User: A phenylalanine sits among methionine and isoleucine side chains on a helical face of my target, ATP synthase subunit delta from Eubacteriales. How does my 74-residue minibinder meet it?

Target: MEKVDMRYAEALYELALEEDDLAAYYQDMQKVKDIFQADSMIIDFFAAALVSEKEKLALLEQTLEGQVGPYVLNFLKLLVKKKRIRWLIAICDDFKKKYLEHMGIVEGYVYSAMALDDAILTQIQSAISQKEKKQVQLQFVLDPSLLGGVKVVVGQHVYDGSLEARLGQLRAELLGSR

Starting binder: DLKKKLKKLYYKIVIYSLILAIATQDVKKAKASSGSSSEEIEEAEKKLEKAKMKLKELKREFKKLKKEYEEEEQ

Predicted starting complex, target first:
Amino acid sequence: MEKVDMRYAEALYELALEEDDLAAYYQDMQKVKDIFQADSMIIDFFAAALVSEKEKLALLEQTLEGQVGPYVLNFLKLLVKKKRIRWLIAICDDFKKKYLEHMGIVEGYVYSAMALDDAILTQIQSAISQKEKKQVQLQFVLDPSLLGGVKVVVGQHVYDGSLEARLGQLRAELLGSR
Amino acid sequence: DLKKKLKKLYYKIVIYSLILAIATQDVKKAKASSGSSSEEIEEAEKKLEKAKMKLKELKREFKKLKKEYEEEEQ
Repeated sequence: MEKVDMRYAEALYELALEEDDLAAYYQDMQKVKDIFQADSMIIDFFAAALVSEKEKLALLEQTLEGQVGPYVLNFLKLLVKKKRIRWLIAICDDFKKKYLEHMGIVEGYVYSAMALDDAILTQIQSAISQKEKKQVQLQFVLDPSLLGGVKVVVGQHVYDGSLEARLGQLRAELLGSR
Repeated sequence: DLKKKLKKLYYKIVIYSLILAIATQDVKKAKASSGSSSEEIEEAEKKLEKAKMKLKELKREFKKLKKEYEEEEQ
């Protein structure tokens, strides 16, 4: 039996394909994920039994009309009506997986102890895509345990440019030359 | 009454949480777009700061009122 999140994500994905509008739905679903994750009170409000369905639907209309396409807005309204809003983040993640698979995009992760600006992230992404000979999309993950530099993981491939790896290389070079 | 005030305030907090989340996305989009002017970016950032300050104020007010309500329940 399919999980609830996978069933809703599949239905929305099939609709986006029929409308030849998959990229727009993807952008909307990622925007929705970011908005609803911004504060746990948001999902809690839409899930609360003491808040009427009418109030929930009115708030979606008031805040999200014009922010996402009408099909994604209607999808959110459906989740409220079905009392499935707590599945929203999982649904967005499942939709992303379907989108990336359709586009032939491989997802990877870049780890750093410090925030990377978008220009650096783009440069790393281009370099990794060349090495992987695939279109790679990198997600930034803050990792305070790294001493410095970056570490990139794409599937089973690790590109370790961390300070720890570089210091280890330098140490090996110094010990080897002495 | 305090209970009714708390409910209204809770609704306002949710509204401004959504406004803040949307404004955050608008700043991000404006900075990423090659067609955005510095004035458009400044306007988006101004809306973001306004939403942030309003939400902080509402959360502070809610915490205070909730404490008063809990004391009356004793």

Advisor: That residue is the target's Phe45, and the binder's first helix lays Tyr10, Tyr11 and Val14 against it. Farther along, binder Leu18 lies among the target's Ile42, Phe46, Leu59 and Thr63. All structures and outcomes here are computed, with none measured in an experiment.

User: What happens with V14Q and A21V in the binder?

Advisor: Predicted affinity is much lower, and the mutant has no reliable placement on the target. Val14 originally rests on the target's Phe45, and Ala21 on its Ile35. A polar amide may suit that greasy surface poorly, but the two swaps cannot be judged separately.

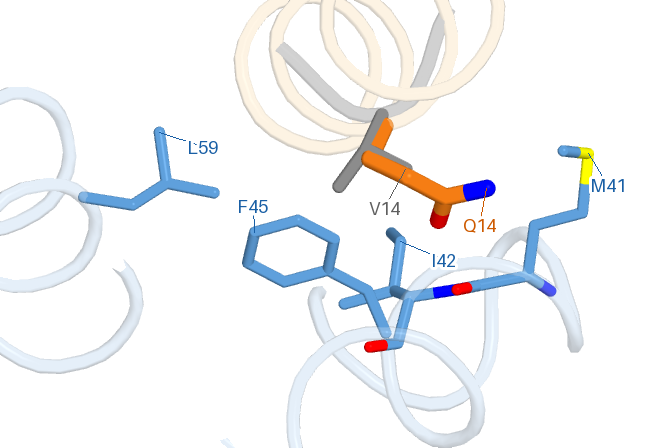
V14Q is overlaid on the earlier pose near Met41, Ile42, Phe45 and Leu59, with the old side chain gray, the new one orange and target residues blue. The close-ups each come from a single predicted structure, whose polar contacts are dashed; the text counts only contacts that most of the models share.

User: And Y10F?

Advisor: It lowers predicted affinity. Without the hydroxyl, the ring still meets the target's Met41 and Phe45, and binder Ser17 gains a hydrogen bond to target Asp39. These contacts don't explain the drop.

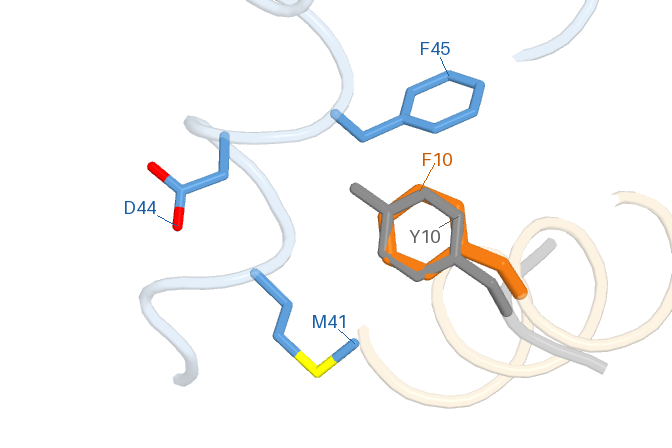
Y10F is shown with target Met41, Asp44 and Phe45.

User: What about Y11I?

Advisor: Predicted affinity is about the same. Tyr11 leans on the target's Phe45 and Glu55, hydrogen bonding to the latter, whereas isoleucine only grazes them and Leu59. Binder Lys7 forms a salt bridge with Glu55, which may compensate. The starting design remains the current lead.

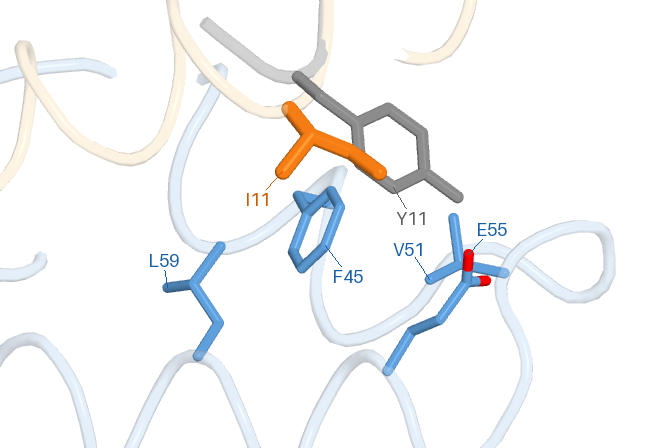
Y11I appears beside target Phe45, Val51, Glu55 and Leu59.

User: How does L18E fare?

Advisor: Predicted affinity falls far lower, and no dependable complex emerges. Leu18 occupies the largely nonpolar patch around the target's Ile42, Phe46 and Leu59. Burying a carboxylate there probably costs it its water without offering a positive partner.

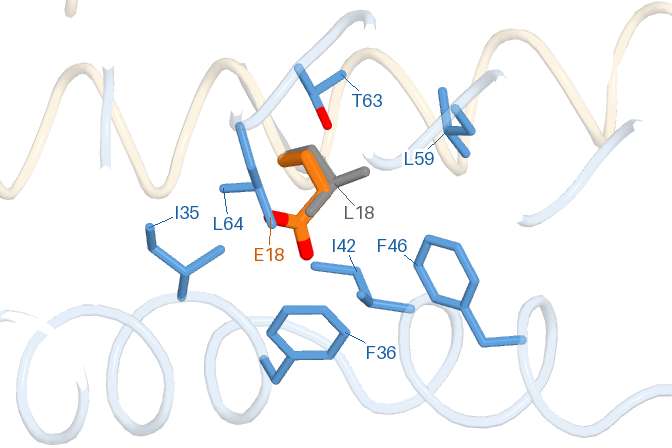
L18E is superimposed on the earlier pose among target Ile35, Phe36, Ile42, Phe46, Leu59, Thr63 and Leu64.

User: Suppose V14A comes with A21R?

Advisor: The pair gives much lower predicted affinity and an uncertain binding position. Alanine offers the target's Phe45 less surface than valine does, while arginine brings length and charge to the spot beside its Ile35. Either or both could be responsible.

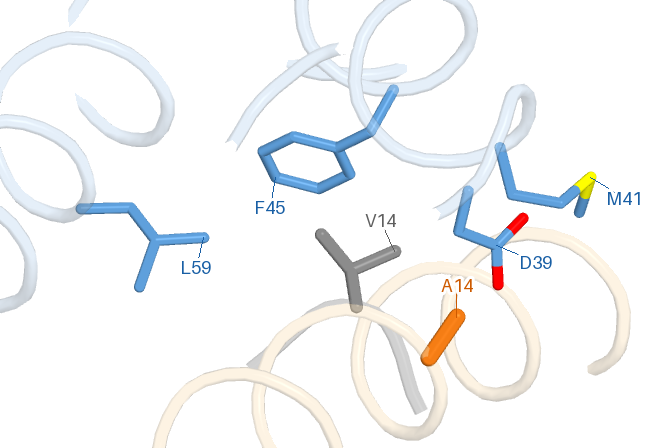
V14A is drawn with target Asp39, Met41, Phe45 and Leu59.

User: Y10M with V14K?

Advisor: Again predicted affinity is much lower, with no trustworthy pose. Both original residues touch the target's Phe45, and Tyr10 also covers its Met41. Trading a ring for a flexible chain while adding a charge plausibly disrupts this hydrophobic cluster.

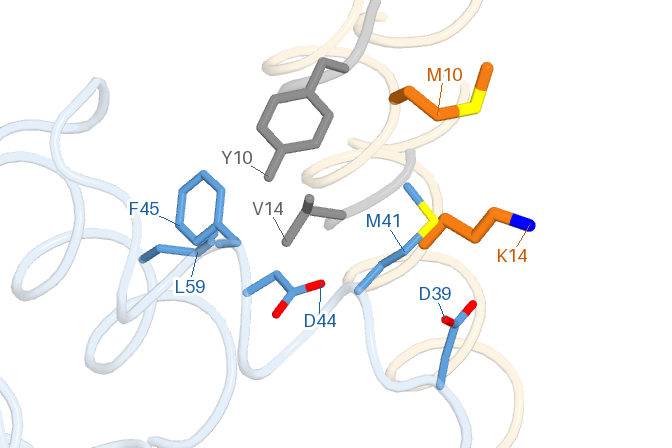
V14K and Y10M are seen near target Asp39, Met41, Asp44, Phe45 and Leu59.

User: What does Y11W do?

Advisor: Predicted affinity comes out lower. Tryptophan keeps contact with the target's Phe45 and Glu55 and reaches Leu59, but loses the hydrogen bond to Glu55. Isoleucine loses that bond at no evident cost, so the bulkier ring or the lack of a replacement salt bridge may matter.

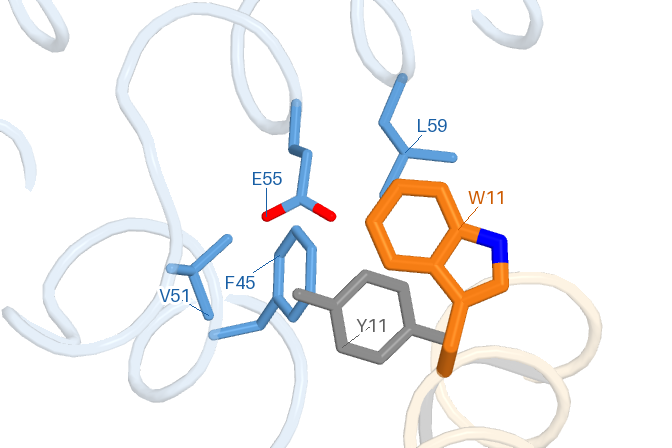
Y11W is shown against target Phe45, Val51, Glu55 and Leu59.

User: And Y11F together with I13V?

Advisor: Predicted affinity is higher, making this mutant the current lead. Phe11 gives up the hydrogen bond but stays against the target's Phe45 and Glu55 and adds Val51. Val13 touches target Met41, as isoleucine does. Binder Lys7 pairs with target Glu55, and binder Ser17 hydrogen bonds to target Asp39. Keeping a ring while lysine satisfies the acid may help, though neither swap is isolated.

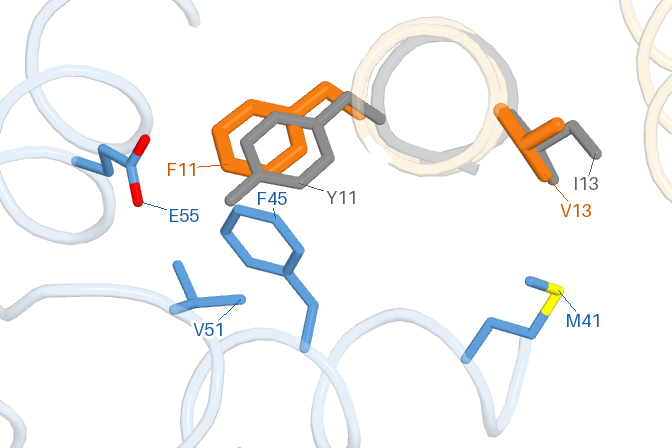
Y11F and I13V appear with target Met41, Phe45, Val51 and Glu55.

User: What if that design takes A21R and L65V?

Advisor: Its predicted affinity becomes much lower. Arg21 extends from the target's Ile35 to Ala38 without forming a salt bridge. Binder Gln25 loses its hydrogen bond to target Asp34, and binder Ile22 leaves Ile35. Position 65, on the second helix, has no lasting target contact with either residue, although it could affect the binder's own fold.

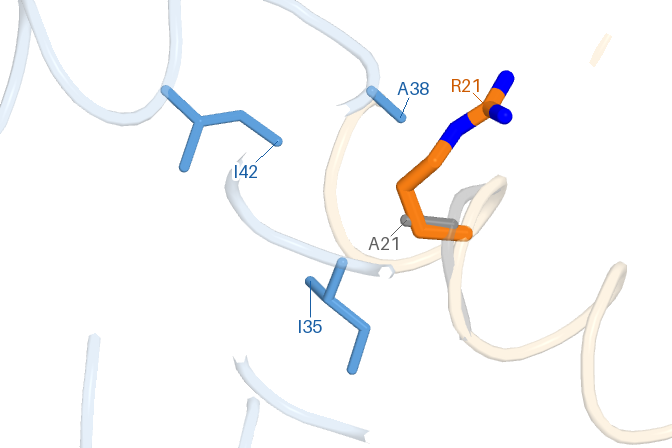
A21R is drawn beside target Ile35, Ala38 and Ile42.

User: How about Y10F plus L18I?

Advisor: This mutant has higher predicted affinity and becomes the current lead. Phe10 adds the target's Asp44 and Val51 to Met41 and Phe45. Ile18 keeps the target's Ile42 and Thr63, exchanging Phe46 and Leu59 for Ile35, while binder Val14 gains Ile42. Since Y10F alone is unfavorable in the starting design, the gain may come from the branched isoleucine or from how the swaps fit with their neighbors.

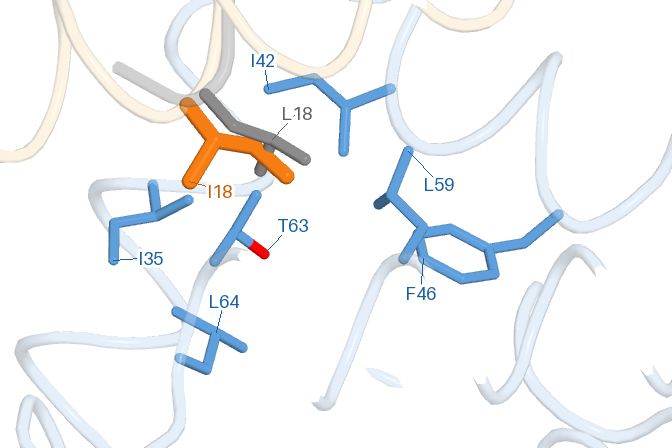
L18I is shown among target Ile35, Ile42, Phe46, Leu59, Thr63 and Leu64.

User: What about S17A by itself?

Advisor: Predicted affinity is higher, so the current lead now includes Ala17. It loses serine's hydrogen bond to the target's Asp39 but still touches Asp39 and Ile42, and binder Ile18 gains target Leu59. Alanine favors helices and is easier to bury, which may outweigh the lost bond.

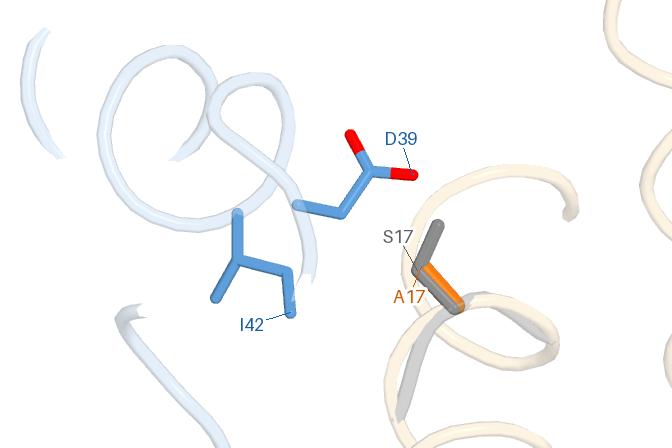
S17A sits beside target Asp39 and Ile42.

User: And K52R?

Advisor: Predicted affinity is essentially unchanged. Neither side chain at this second-helix position stays in contact with the target, and the charge is conserved. The current lead keeps its lysine.

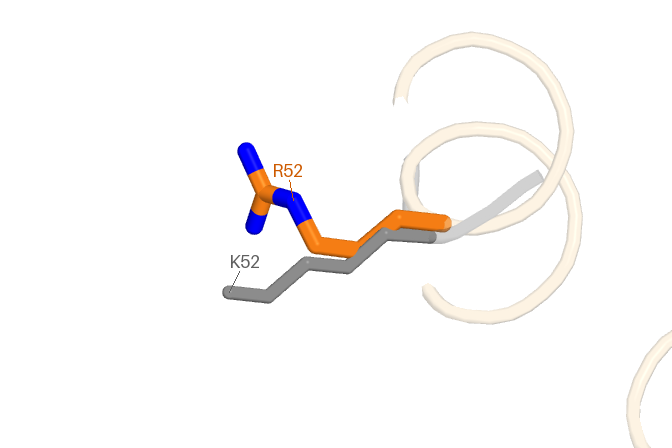
K52R is shown with no target residue near enough to draw.

User: What happens with I15A, L55A and K59A?

Advisor: They leave predicted affinity about level, and none is kept. Shortening binder Ile15 leaves only a faint touch on the target's Leu59 and Thr63. On the binder's second helix, Ala55 loses a marginal contact with target Asp39, and Ala59 loses both a salt bridge to Asp39 and contact with target Met41. These interactions seem dispensable, though binder Phe11's new contact with target Gln62 may offset some loss.

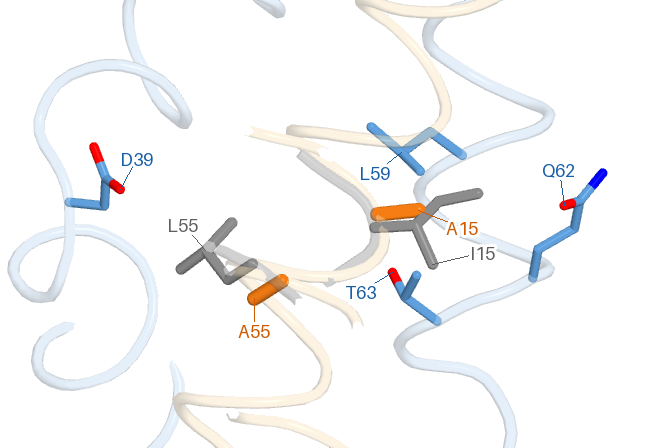
I15A and L55A are drawn with target Asp39, Leu59, Gln62 and Thr63.

User: How do K7L, I15R and A21R do together?

Advisor: Predicted affinity moves higher, and the current lead takes all three. Leu7 stays against the target's Leu50 but gives up the salt bridge to Glu55. Arg15 retains target Leu59 and loses Thr63. Arg21 lies along the target's Ile35 and Ala38 and now forms a salt bridge with Asp34. That pairing could explain why arginine fares differently here than in earlier mutants, but the accompanying residues differ too.

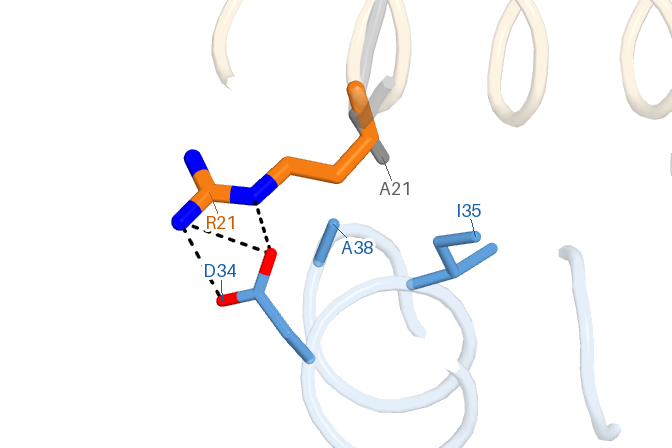
A21R appears with target Asp34, Ile35 and Ala38.

User: What about F11L and R15N?

Advisor: Lower predicted affinity results. Leu11 holds the target's Phe45 and Leu59 but loses the ring's contacts with Glu55 and Gln62. Asn15 stays on Leu59 and adds a hydrogen bond to Gln62, which apparently does not make up for the reduced packing or the lost charge.

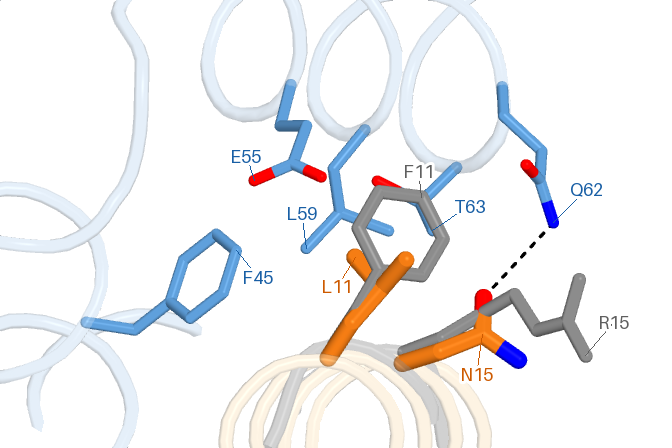
F11L and R15N are seen against target Phe45, Glu55, Leu59, Gln62 and Thr63.

User: And V14F with A17E?

Advisor: Predicted affinity is far lower, and the binder shifts on the target. Phe14 leaves the target's Met41 and Phe45 for a region that includes Ile35, Phe36, Phe46 and Leu64, and binder Phe11 loses Phe45 too. Glu17 keeps target Ile42 but parts from Asp39. An oversized ring and repulsion between the acids are both plausible causes.

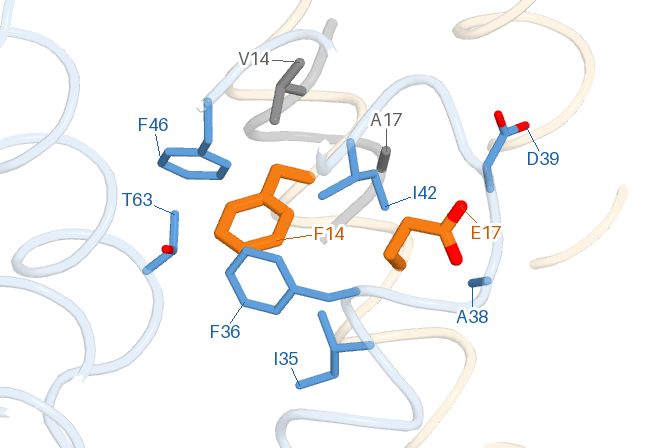
V14F and A17E are shown near target Ile35, Phe36, Ala38, Asp39, Ile42, Phe46 and Thr63.

User: What do R15N, A17P and R21H give?

Advisor: They give much lower predicted affinity. Asn15 again touches the target's Leu59 and hydrogen bonds to Gln62. Pro17 keeps target Asp39 but loses Ile42, and His21 keeps arginine's neighbors without the salt bridge to target Asp34. Proline may also distort the binding helix, since it cannot donate a backbone hydrogen bond.

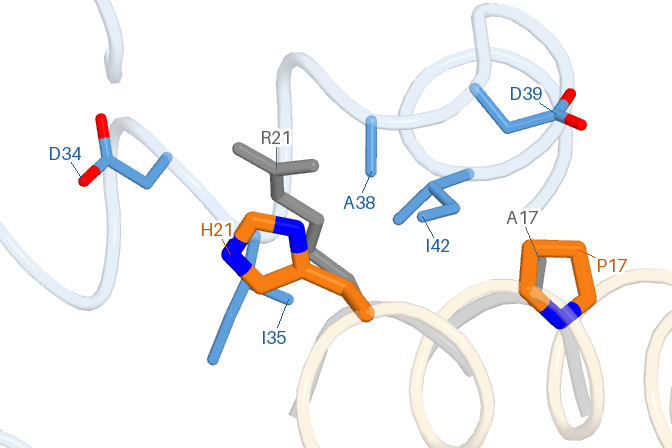
R21H and A17P are drawn with target Asp34, Ile35, Ala38, Asp39 and Ile42.

User: How about L7R with F11L?

Advisor: Predicted affinity holds about steady, so the current lead stays. Leu11 retains only the target's Phe45, losing Glu55, Leu59 and Gln62. Arg7 keeps target Leu50 and adds a salt bridge to Glu55, possibly balancing the loss of the ring.

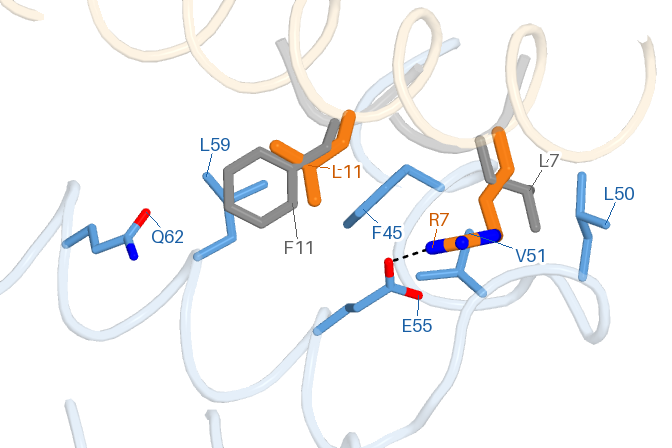
F11L and L7R appear with target Phe45, Leu50, Val51, Glu55, Leu59 and Gln62.

User: Which design is best overall?

Advisor: It is the one carrying K7L, Y10F, Y11F, I13V, I15R, S17A, L18I and A21R. Its predicted affinity is much higher than the starting design's, and its interface is modelled with confidence.

Final binder: DLKKKLLKLFFKVVRYAIILRIATQDVKKAKASSGSSSEEIEEAEKKLEKAKMKLKELKREFKKLKKEYEEEEQ

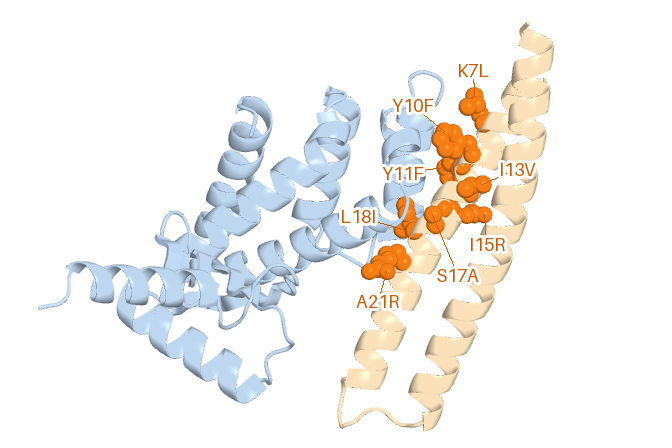
The whole final complex has the target in pale blue, the binder in pale orange and side chains that differ from the start as orange spheres.

User: What does this target want from a binder?

Advisor: The predictions favor a helix with a nonpolar stripe along the target's Ile35, Met41, Ile42, Phe45 and Leu59. In the best combination, binder positions 10 and 11 set phenylalanines against Phe45, position 14 holds a compact valine, position 17 an alanine and position 18 an isoleucine.

Charges appear best placed at the edges, where binder Arg21 and Gln25 can engage the target's Asp34, although the arginine's value depends on its context. Binder position 7 accepts leucine against target Leu50, or a basic residue reaching target Glu55. Position 15 looks fairly tolerant, and the second helix seems to add little directly.

The predictions argue against an acid at binder position 18 and tryptophan at 11. They also caution against glutamate or proline at 17 and against making Val14 smaller, larger or polar, though those swaps come only in combinations. On the whole, they favor well-fitted nonpolar side chains over extra hydrogen bonds.